Sequence variants of a nanobody against a SmpA/OmlA lipoprotein

The target is a lipoprotein SmpA/OmlA domain-containing protein from Desulfobulbaceae.

Target sequence: MRLQYPLRRRLLPLLCGLMLAGCVSAGKDFNVHMVPHIKLHQTTRAQIEQMFGPPWRTGVEDGRQTWSYGTYKYGVSDTLSRDLVVRFDADGTVASYTFNSNYPEDKQL

Starting nanobody, numbered sequentially along the chain: EVQLVESGGGLVKPGGSLRLSCAASGFTDGVIFRAWFRQAPGKEREFVSAIFEDGSIQYVDSVKGRFTISRDNAKNSLYLQMNSLRAEDTAVYYCAALIDNEEDFYPVLYWGQGTLVTVSS

Predicted starting complex, target first:
């Protein structure tokens, strides 16, 4: 189910500053639960876009194209962050990825 | 090298006004937002207001209607007009900028040194 979470529900995390008062955010929420489904040297660039949407930004690392996804929230105390950097081989499959999170619920990923 | 330098802090009576300025250097693009934070004695630093690259603005509820954030991109400067000041606004005010540079995979939040605002009779 690709549309299990309608746009209105996906917008709620982006509005956390209104609910919590004093939170500012950058980036865009992405489906972190799909991260363990990335298969090195098998998952394609098109499949990454299907899983996570268009990248927040693109770049190059060590000659490989990168797609980056990130959510960053700045509030009363510490920063909450999730970020994913996907690196592609020349054939368009995933060479490697890095996922970082300090969200407590992400410890099981 | 990114540098943020605040000015305009001082002592003011309740109900008064101050205008804070933040001069920035060492970046010309890649700014995600520019913001003001504050830290009262014995408390954690807290968000006050931000202005994003696209011009959209956010405020913490306690300052809405009293504080106005603005920027001057030609001078690379950020401002905070603070009106109807209350004792609870007493804090060190920090300028911050979240910058997405191509050398890092993550945006980096830069801080100024702070300027003290004291609201007291």
């Amino acid at each position: 189910m690709r549309l299990q979470y309608p746009l209105r529900r996906r917008l709620l995390p982006l509005l956390c500053g209104l609910m919590l008062a004093g939170c500012v955010s950058a980036g865009k929420d992405f489906n972190v639960h799909m991260v363990p489904h990335i298969k090195l040297h098998q998952t394609t660039r098109a499949q990454i876009e299907q899983m996570f949407g268009p990248p927040w930004r693109t770049g190059v690392e060590d000659g490989r194209q990168t797609w980056s996804y990130g959510t960053y929230k700045y509030g009363v105390s510490d920063t909450l962050s999730r970020d994913l950097v996907v690196r592609f081989d020349a054939d368009g499959t995933v060479a490697s990825y890095t996922f970082n999170s300090n969200y407590p619920e992400d410890k099981q990923l | 090298e990114v540098q943020l330098v605040e000015s305009g802090g001082g002592l003011v009576k309740p109900g008064g006004s101050l205008r804070l300025s933040c001069a920035a250097s060492g970046f010309t693009d890649g700014v995600i937002f520019r913001a003001w934070f504050r830290q009262a004695p014995g408390k954690e630093r807290e968000f006050v207001s931000a202005i994003f690259e696209d011009g959209s603005i956010q405020y913490v509820d306690s300052v809405k209607g009293r504080f106005t954030i603005s920027r001057d991109n030609a001078k690379n400067s950020l401002y905070l007009q603070m009106n109807s000041l209350r004792a609870e606004d007493t804090a060190v005010y920090y300028c911050a900028a979240l910058i997405d540079n191509e050398e890092d995979f993550y945006p980096v939040l830069y801080w100024g040194q702070g300027t003290l605002v004291t609201v007291s009779s």

All structures and mutational effects described here come from computation, not from experiment.

(1) The first mutant combines F33R in CDR1 with F105T in CDR3, and it scores below the starting sequence. Both mutations exchange an aromatic ring for a more polar side chain. Neither nanobody can be placed reliably on the target, so contacts cannot explain the difference. The start remains the parent sequence, on which the next mutant is built.

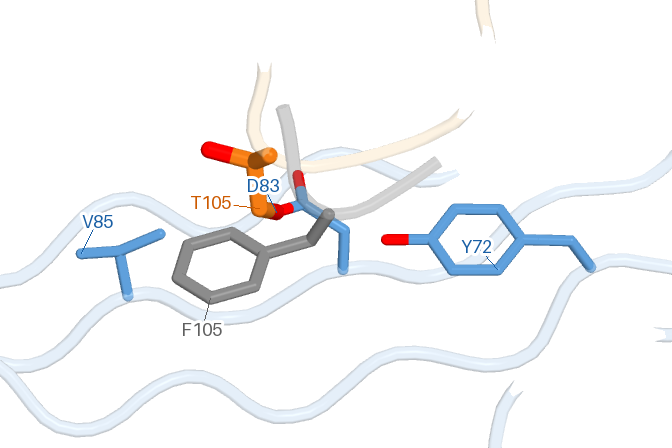
F105T near target Y72, D83 and V85, with the old binder laid onto the new pose (old side chain gray, new one orange, target residues blue). Here and below, any dashes link polar atoms that lie close in one sampled model; the description keeps to bonds found in a majority of the models.

(2) L98Y, in CDR3, also scores below the parent sequence. A branched aliphatic side chain becomes a larger ring bearing a hydroxyl, but the binding mode is still uncertain and offers no structural explanation. L98 stays.

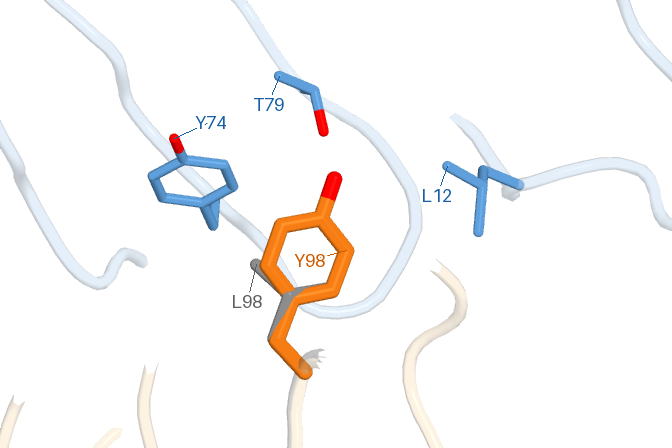
L98Y with target L12, Y74 and T79, the old binder superposed on the new pose.

(3) Pairing F105S with P107M in CDR3 gives a mutant that scores below the parent sequence. The loop gives up both an aromatic ring and the backbone restraint of proline. With no dependable model of the complex, their effects cannot be told apart, and neither mutation is kept.

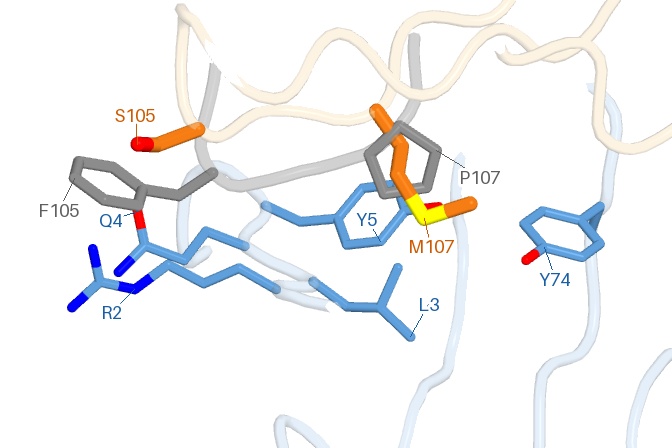
P107M and F105S with target R2, L3, Q4, Y5 and Y74, the old binder superposed on the new pose.

(4) The CDR3 mutation Y106R scores above the parent sequence. The nanobody now takes up a well-defined position, with R106 lying against D83 on a target strand and forming a salt bridge to it. Tyrosine has no positive charge to offer this carboxylate, so the ion pair probably helps to locate the loop. This mutant becomes the parent sequence.

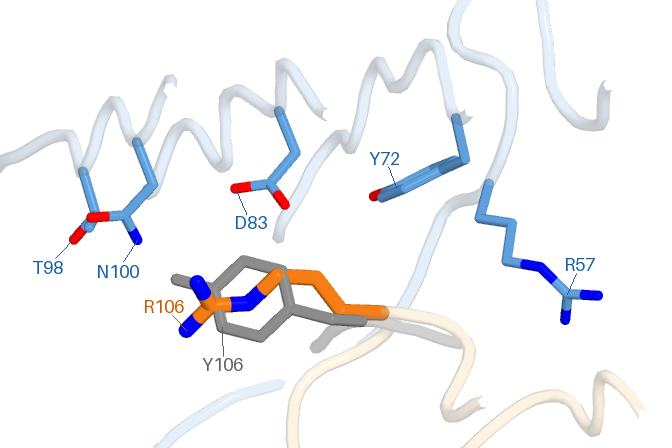
Y106R among target R57, Y72, D83, T98 and N100.

(5) Q58I, in CDR2, scores about level with the parent sequence. Glutamine only grazes target C23 and V24, whereas isoleucine rests against V24. Elsewhere, nanobody F105 loses its contact with target G59, so the gain and the loss may cancel. Q58 is retained.

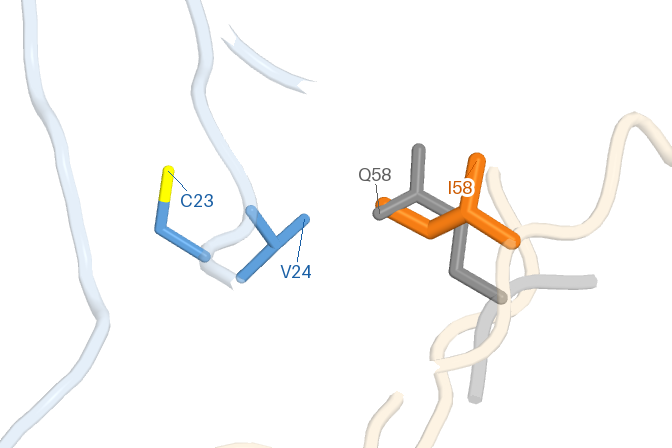
Q58I beside target C23 and V24.

(6) With R106T in CDR3, the mutant scores far below the parent sequence. Threonine is short and neutral and cannot reproduce the salt bridge to target D83, and the complex is no longer predicted reliably. This supports an anchoring role for R106, which stays.

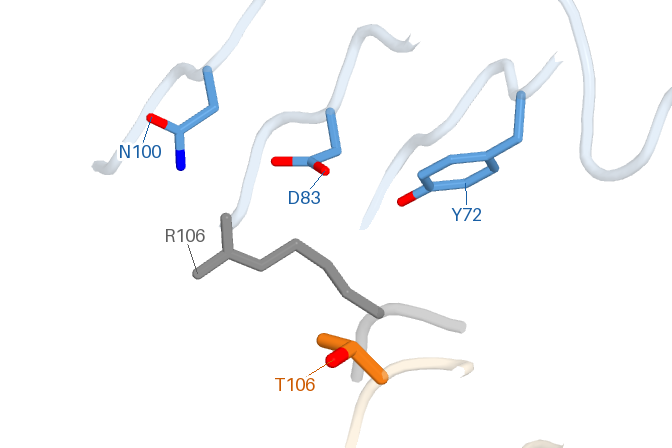
R106T laid onto the earlier design's pose, with target Y72, D83 and N100.

(7) F33Y adds a single hydroxyl to CDR1 and scores far below the parent sequence. Phenylalanine sits against target V24 and Y74, while the tyrosine mutant has no well-defined binding mode. A plausible reading is that this nonpolar contact has neither room nor a hydrogen-bond partner for the hydroxyl. F33 is kept.

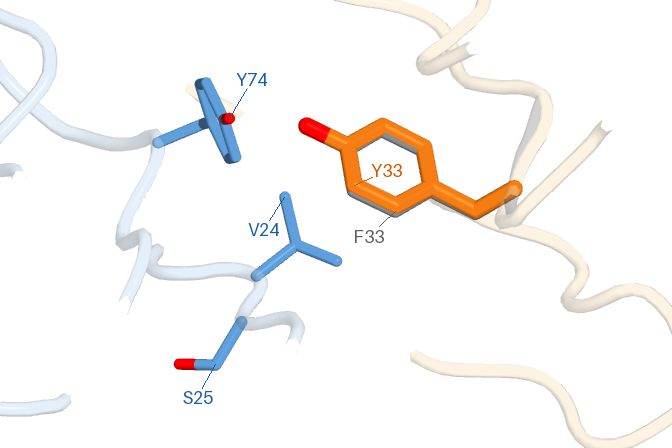
F33Y laid onto the earlier design's pose, with target V24, S25 and Y74.

(8) The CDR3 double mutant carrying D104L and R106N scores far below the parent sequence and is set aside. In the parent sequence, D104 merely brushes target V85, while R106 pairs with target D83. The mutant cannot be placed with confidence. Given the result for R106T, loss of the arginine is the likelier cause, although this pair does not isolate it.

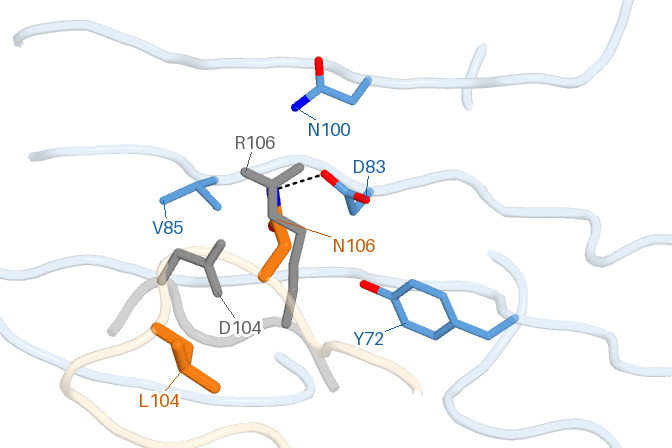
R106N and D104L with target Y72, D83, V85 and N100.

(9) In CDR2, F52R scores above the parent sequence. Phenylalanine lies against target V24, whereas arginine makes a hydrogen bond to the backbone of target S25. Further hydrogen bonds appear from nanobody Q58 to the backbone of target C23, and between the backbones of nanobody R45 and target S77. In CDR3, R106 shifts its packing from target D83 to Y72, while D100 and F105 lose packing against target R57 and G59, respectively. The bonds to the target backbone seem to outweigh these losses, and R52 is carried forward.

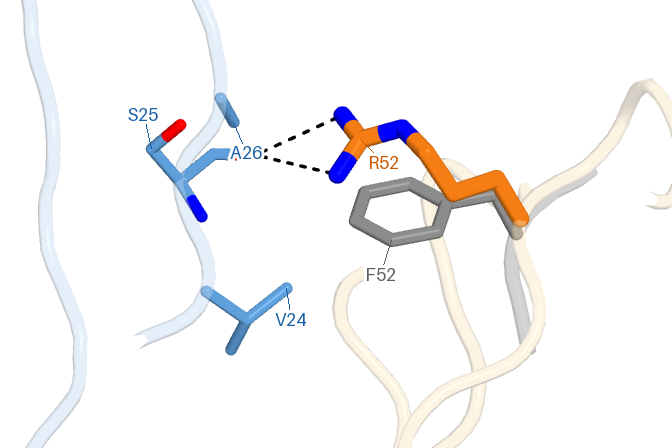
F52R alongside target V24, S25 and A26.

(10) N101D, in CDR3, scores much the same as the parent sequence. N101 forms a hydrogen bond to target R57 through its own backbone, while aspartate keeps no persistent contact with the target. That bond appears dispensable, and the added negative charge yields no lasting salt bridge. N101 remains.

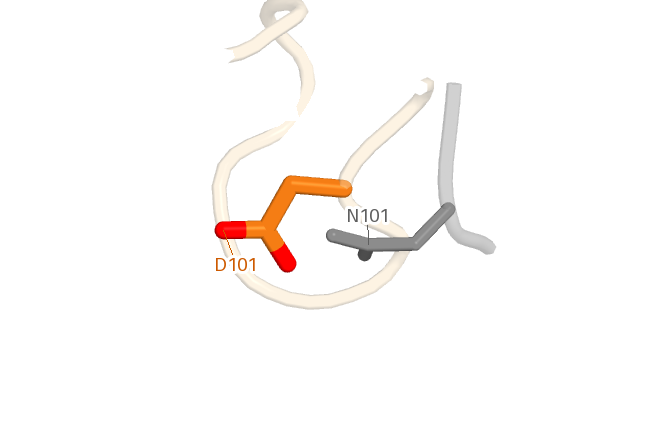
N101D, with no target residue close enough to be drawn.

(11) Together, the CDR3 mutations D100H and F105W score above the parent sequence. Histidine replaces the salt bridge to target R57 with a hydrogen bond and lies against both W56 and R57. At position 105, phenylalanine contacts target E61 and V85, while the larger tryptophan spans D83, V85 and T98. Nanobody R106 also moves its packing from target Y72 back to D83. The two rings probably cover the target's strands more fully, though neither can be credited alone. Both enter the parent sequence.

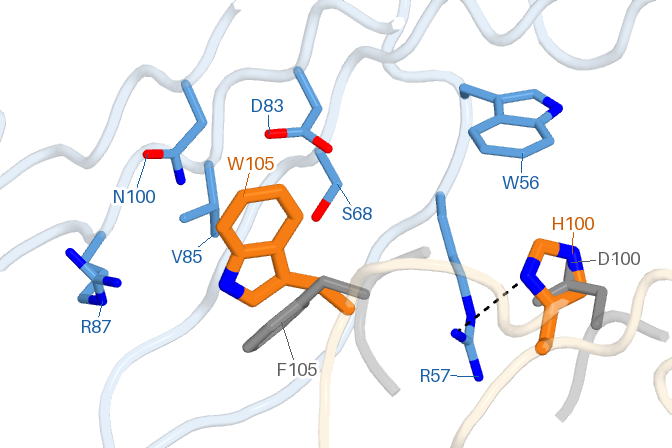
F105W and D100H with target W56, R57, S68, D83, V85, R87 and N100.

(12) The CDR2 mutant R52Y scores on a par with the parent sequence. Tyrosine preserves the hydrogen bond to the backbone of target S25 and adds packing against V24 and S25. This suggests that the position needs a donor long enough to reach the backbone more than it needs a positive charge. R52 stays.

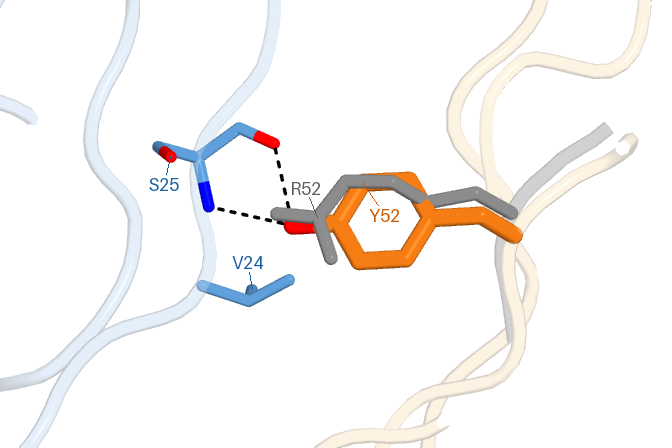
R52Y next to target V24 and S25.

(13) A50L, also in CDR2, scores far below the parent sequence. Alanine and leucine both touch target V24, but in the mutant the framework residue F47 loses its contact with target C23. The extra bulk may prevent this stretch of the target from settling against the nanobody. A50 is retained.

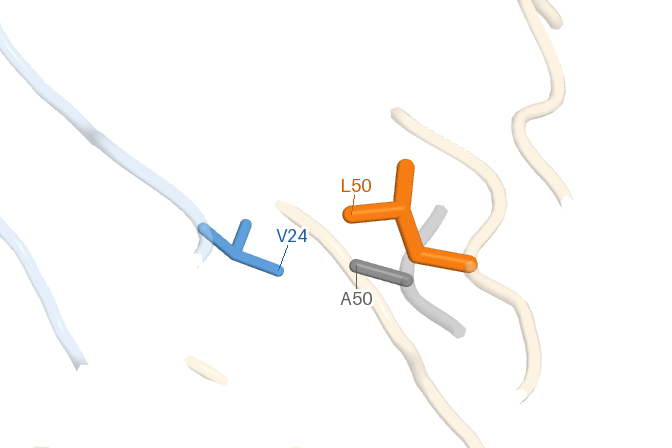
A50L facing target V24.

(14) Making L109I in CDR3 leaves the score essentially unchanged. Both isomers lie against target Y74, whose ring apparently accepts either pattern of branching. The parent sequence keeps L109.

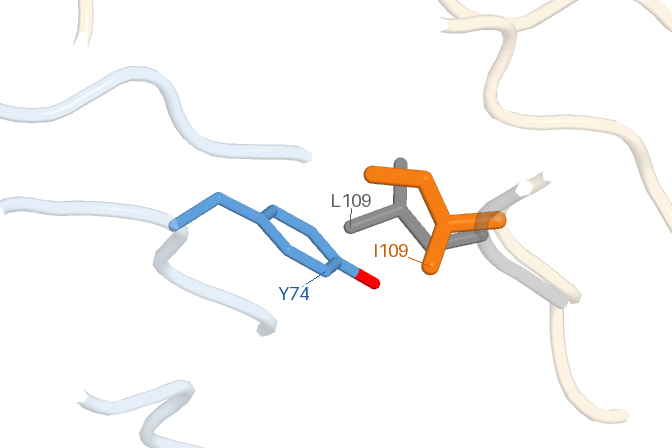
L109I beside target Y74.

(15) With A50Y in CDR2, the score falls far below that of the parent sequence. Tyrosine, like alanine, contacts target V24, but target C23 loses both its packing with nanobody F47 and its backbone hydrogen bond from nanobody Q58. An aliphatic and an aromatic replacement thus disturb the same neighbor, which points to size as the problem. Alanine stays.

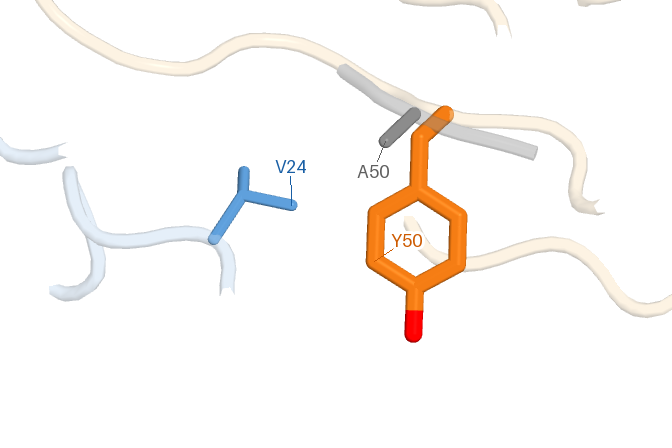
A50Y facing target V24.

(16) R52F restores the original CDR2 residue and scores far below the parent sequence. The phenyl ring cannot donate a hydrogen bond to the backbone of target S25, and the binding mode becomes uncertain. Since tyrosine is tolerated and differs only by a hydroxyl, that bond is probably what matters. Earlier sequences with F52 do have a defined binding mode, so the cost may depend on the accompanying CDR3. R52 is kept.

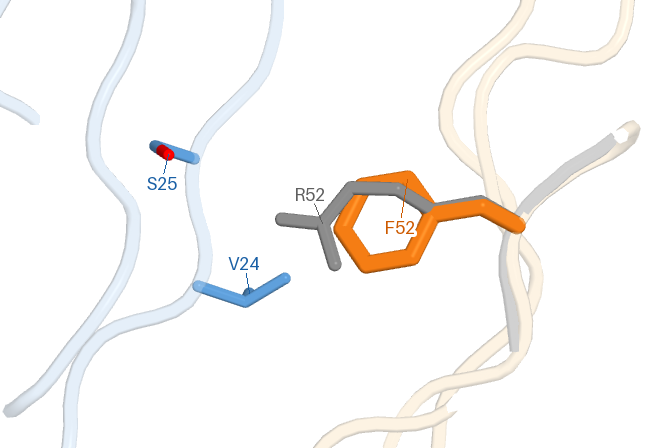
R52F laid onto the earlier design's pose, with target V24 and S25.

(17) On its own, the CDR3 mutation D104L scores above the parent sequence and is adopted. Aspartate makes only a glancing contact with target R57, and leucine has no steady partner on the target. The gains lie elsewhere: nanobody V60 meets target G22, and nanobody W105 both packs against target E61 and hydrogen-bonds to it. The effect is presumably indirect, perhaps through the shape of the loop. It also strengthens the case against R106N in mutant 8, although the background differs.

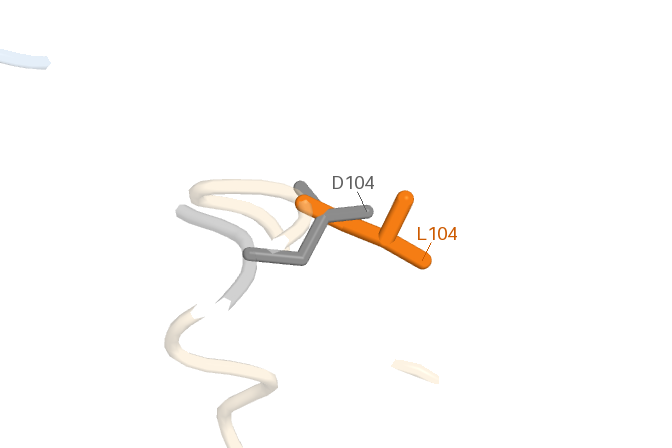
D104L, with no target residue near enough to be shown.

The best design of the series carries F52R, D100H, D104L, F105W and Y106R. It scores far above the starting sequence, and its interface is predicted with confidence.

Final sequence: EVQLVESGGGLVKPGGSLRLSCAASGFTDGVIFRAWFRQAPGKEREFVSAIREDGSIQYVDSVKGRFTISRDNAKNSLYLQMNSLRAEDTAVYYCAALIHNEELWRPVLYWGQGTLVTVSS

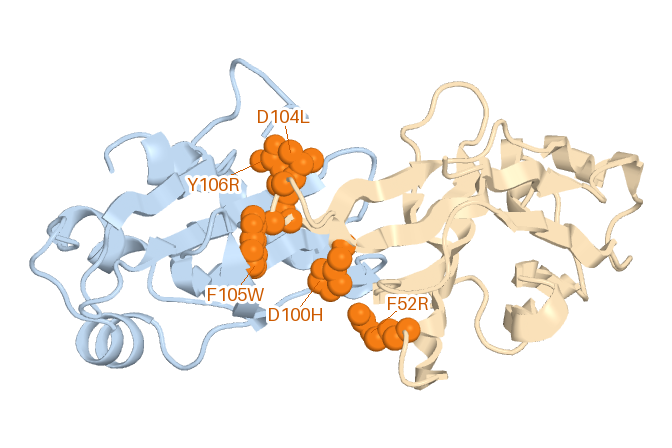
The final complex, with the target pale blue, the nanobody pale orange and the side chains that differ from the start as orange spheres.

For this target, the predictions favor a CDR3 that lays large side chains across the strands. Arginine is preferred at nanobody position 106, where it forms a salt bridge to target D83 when first introduced and lies against Y72 and D83 in the final model. H100 and W105 are favored as a pair: the histidine hydrogen-bonds to target R57, and the tryptophan covers target T58, G59, E61, T66, S68 and V85. Beside them, leucine is preferred to aspartate at position 104, despite making no steady contact.

The modelled interface also rests on nonpolar packing and on bonds to the target backbone. Nanobody F33, F37, L98 and L109 surround target Y74, with isoleucine serving about equally at 109, while nanobody I32 and P107 meet target W56. Along target G22 to S25, nanobody F47 and V60 supply packing, and position 52 is best filled by a long hydrogen-bond donor, either arginine or tyrosine. The changes most strongly disfavored in the predictions are a short neutral residue at 106, an added hydroxyl at 33, a bulky side chain at 50 and removal of the donor at 52.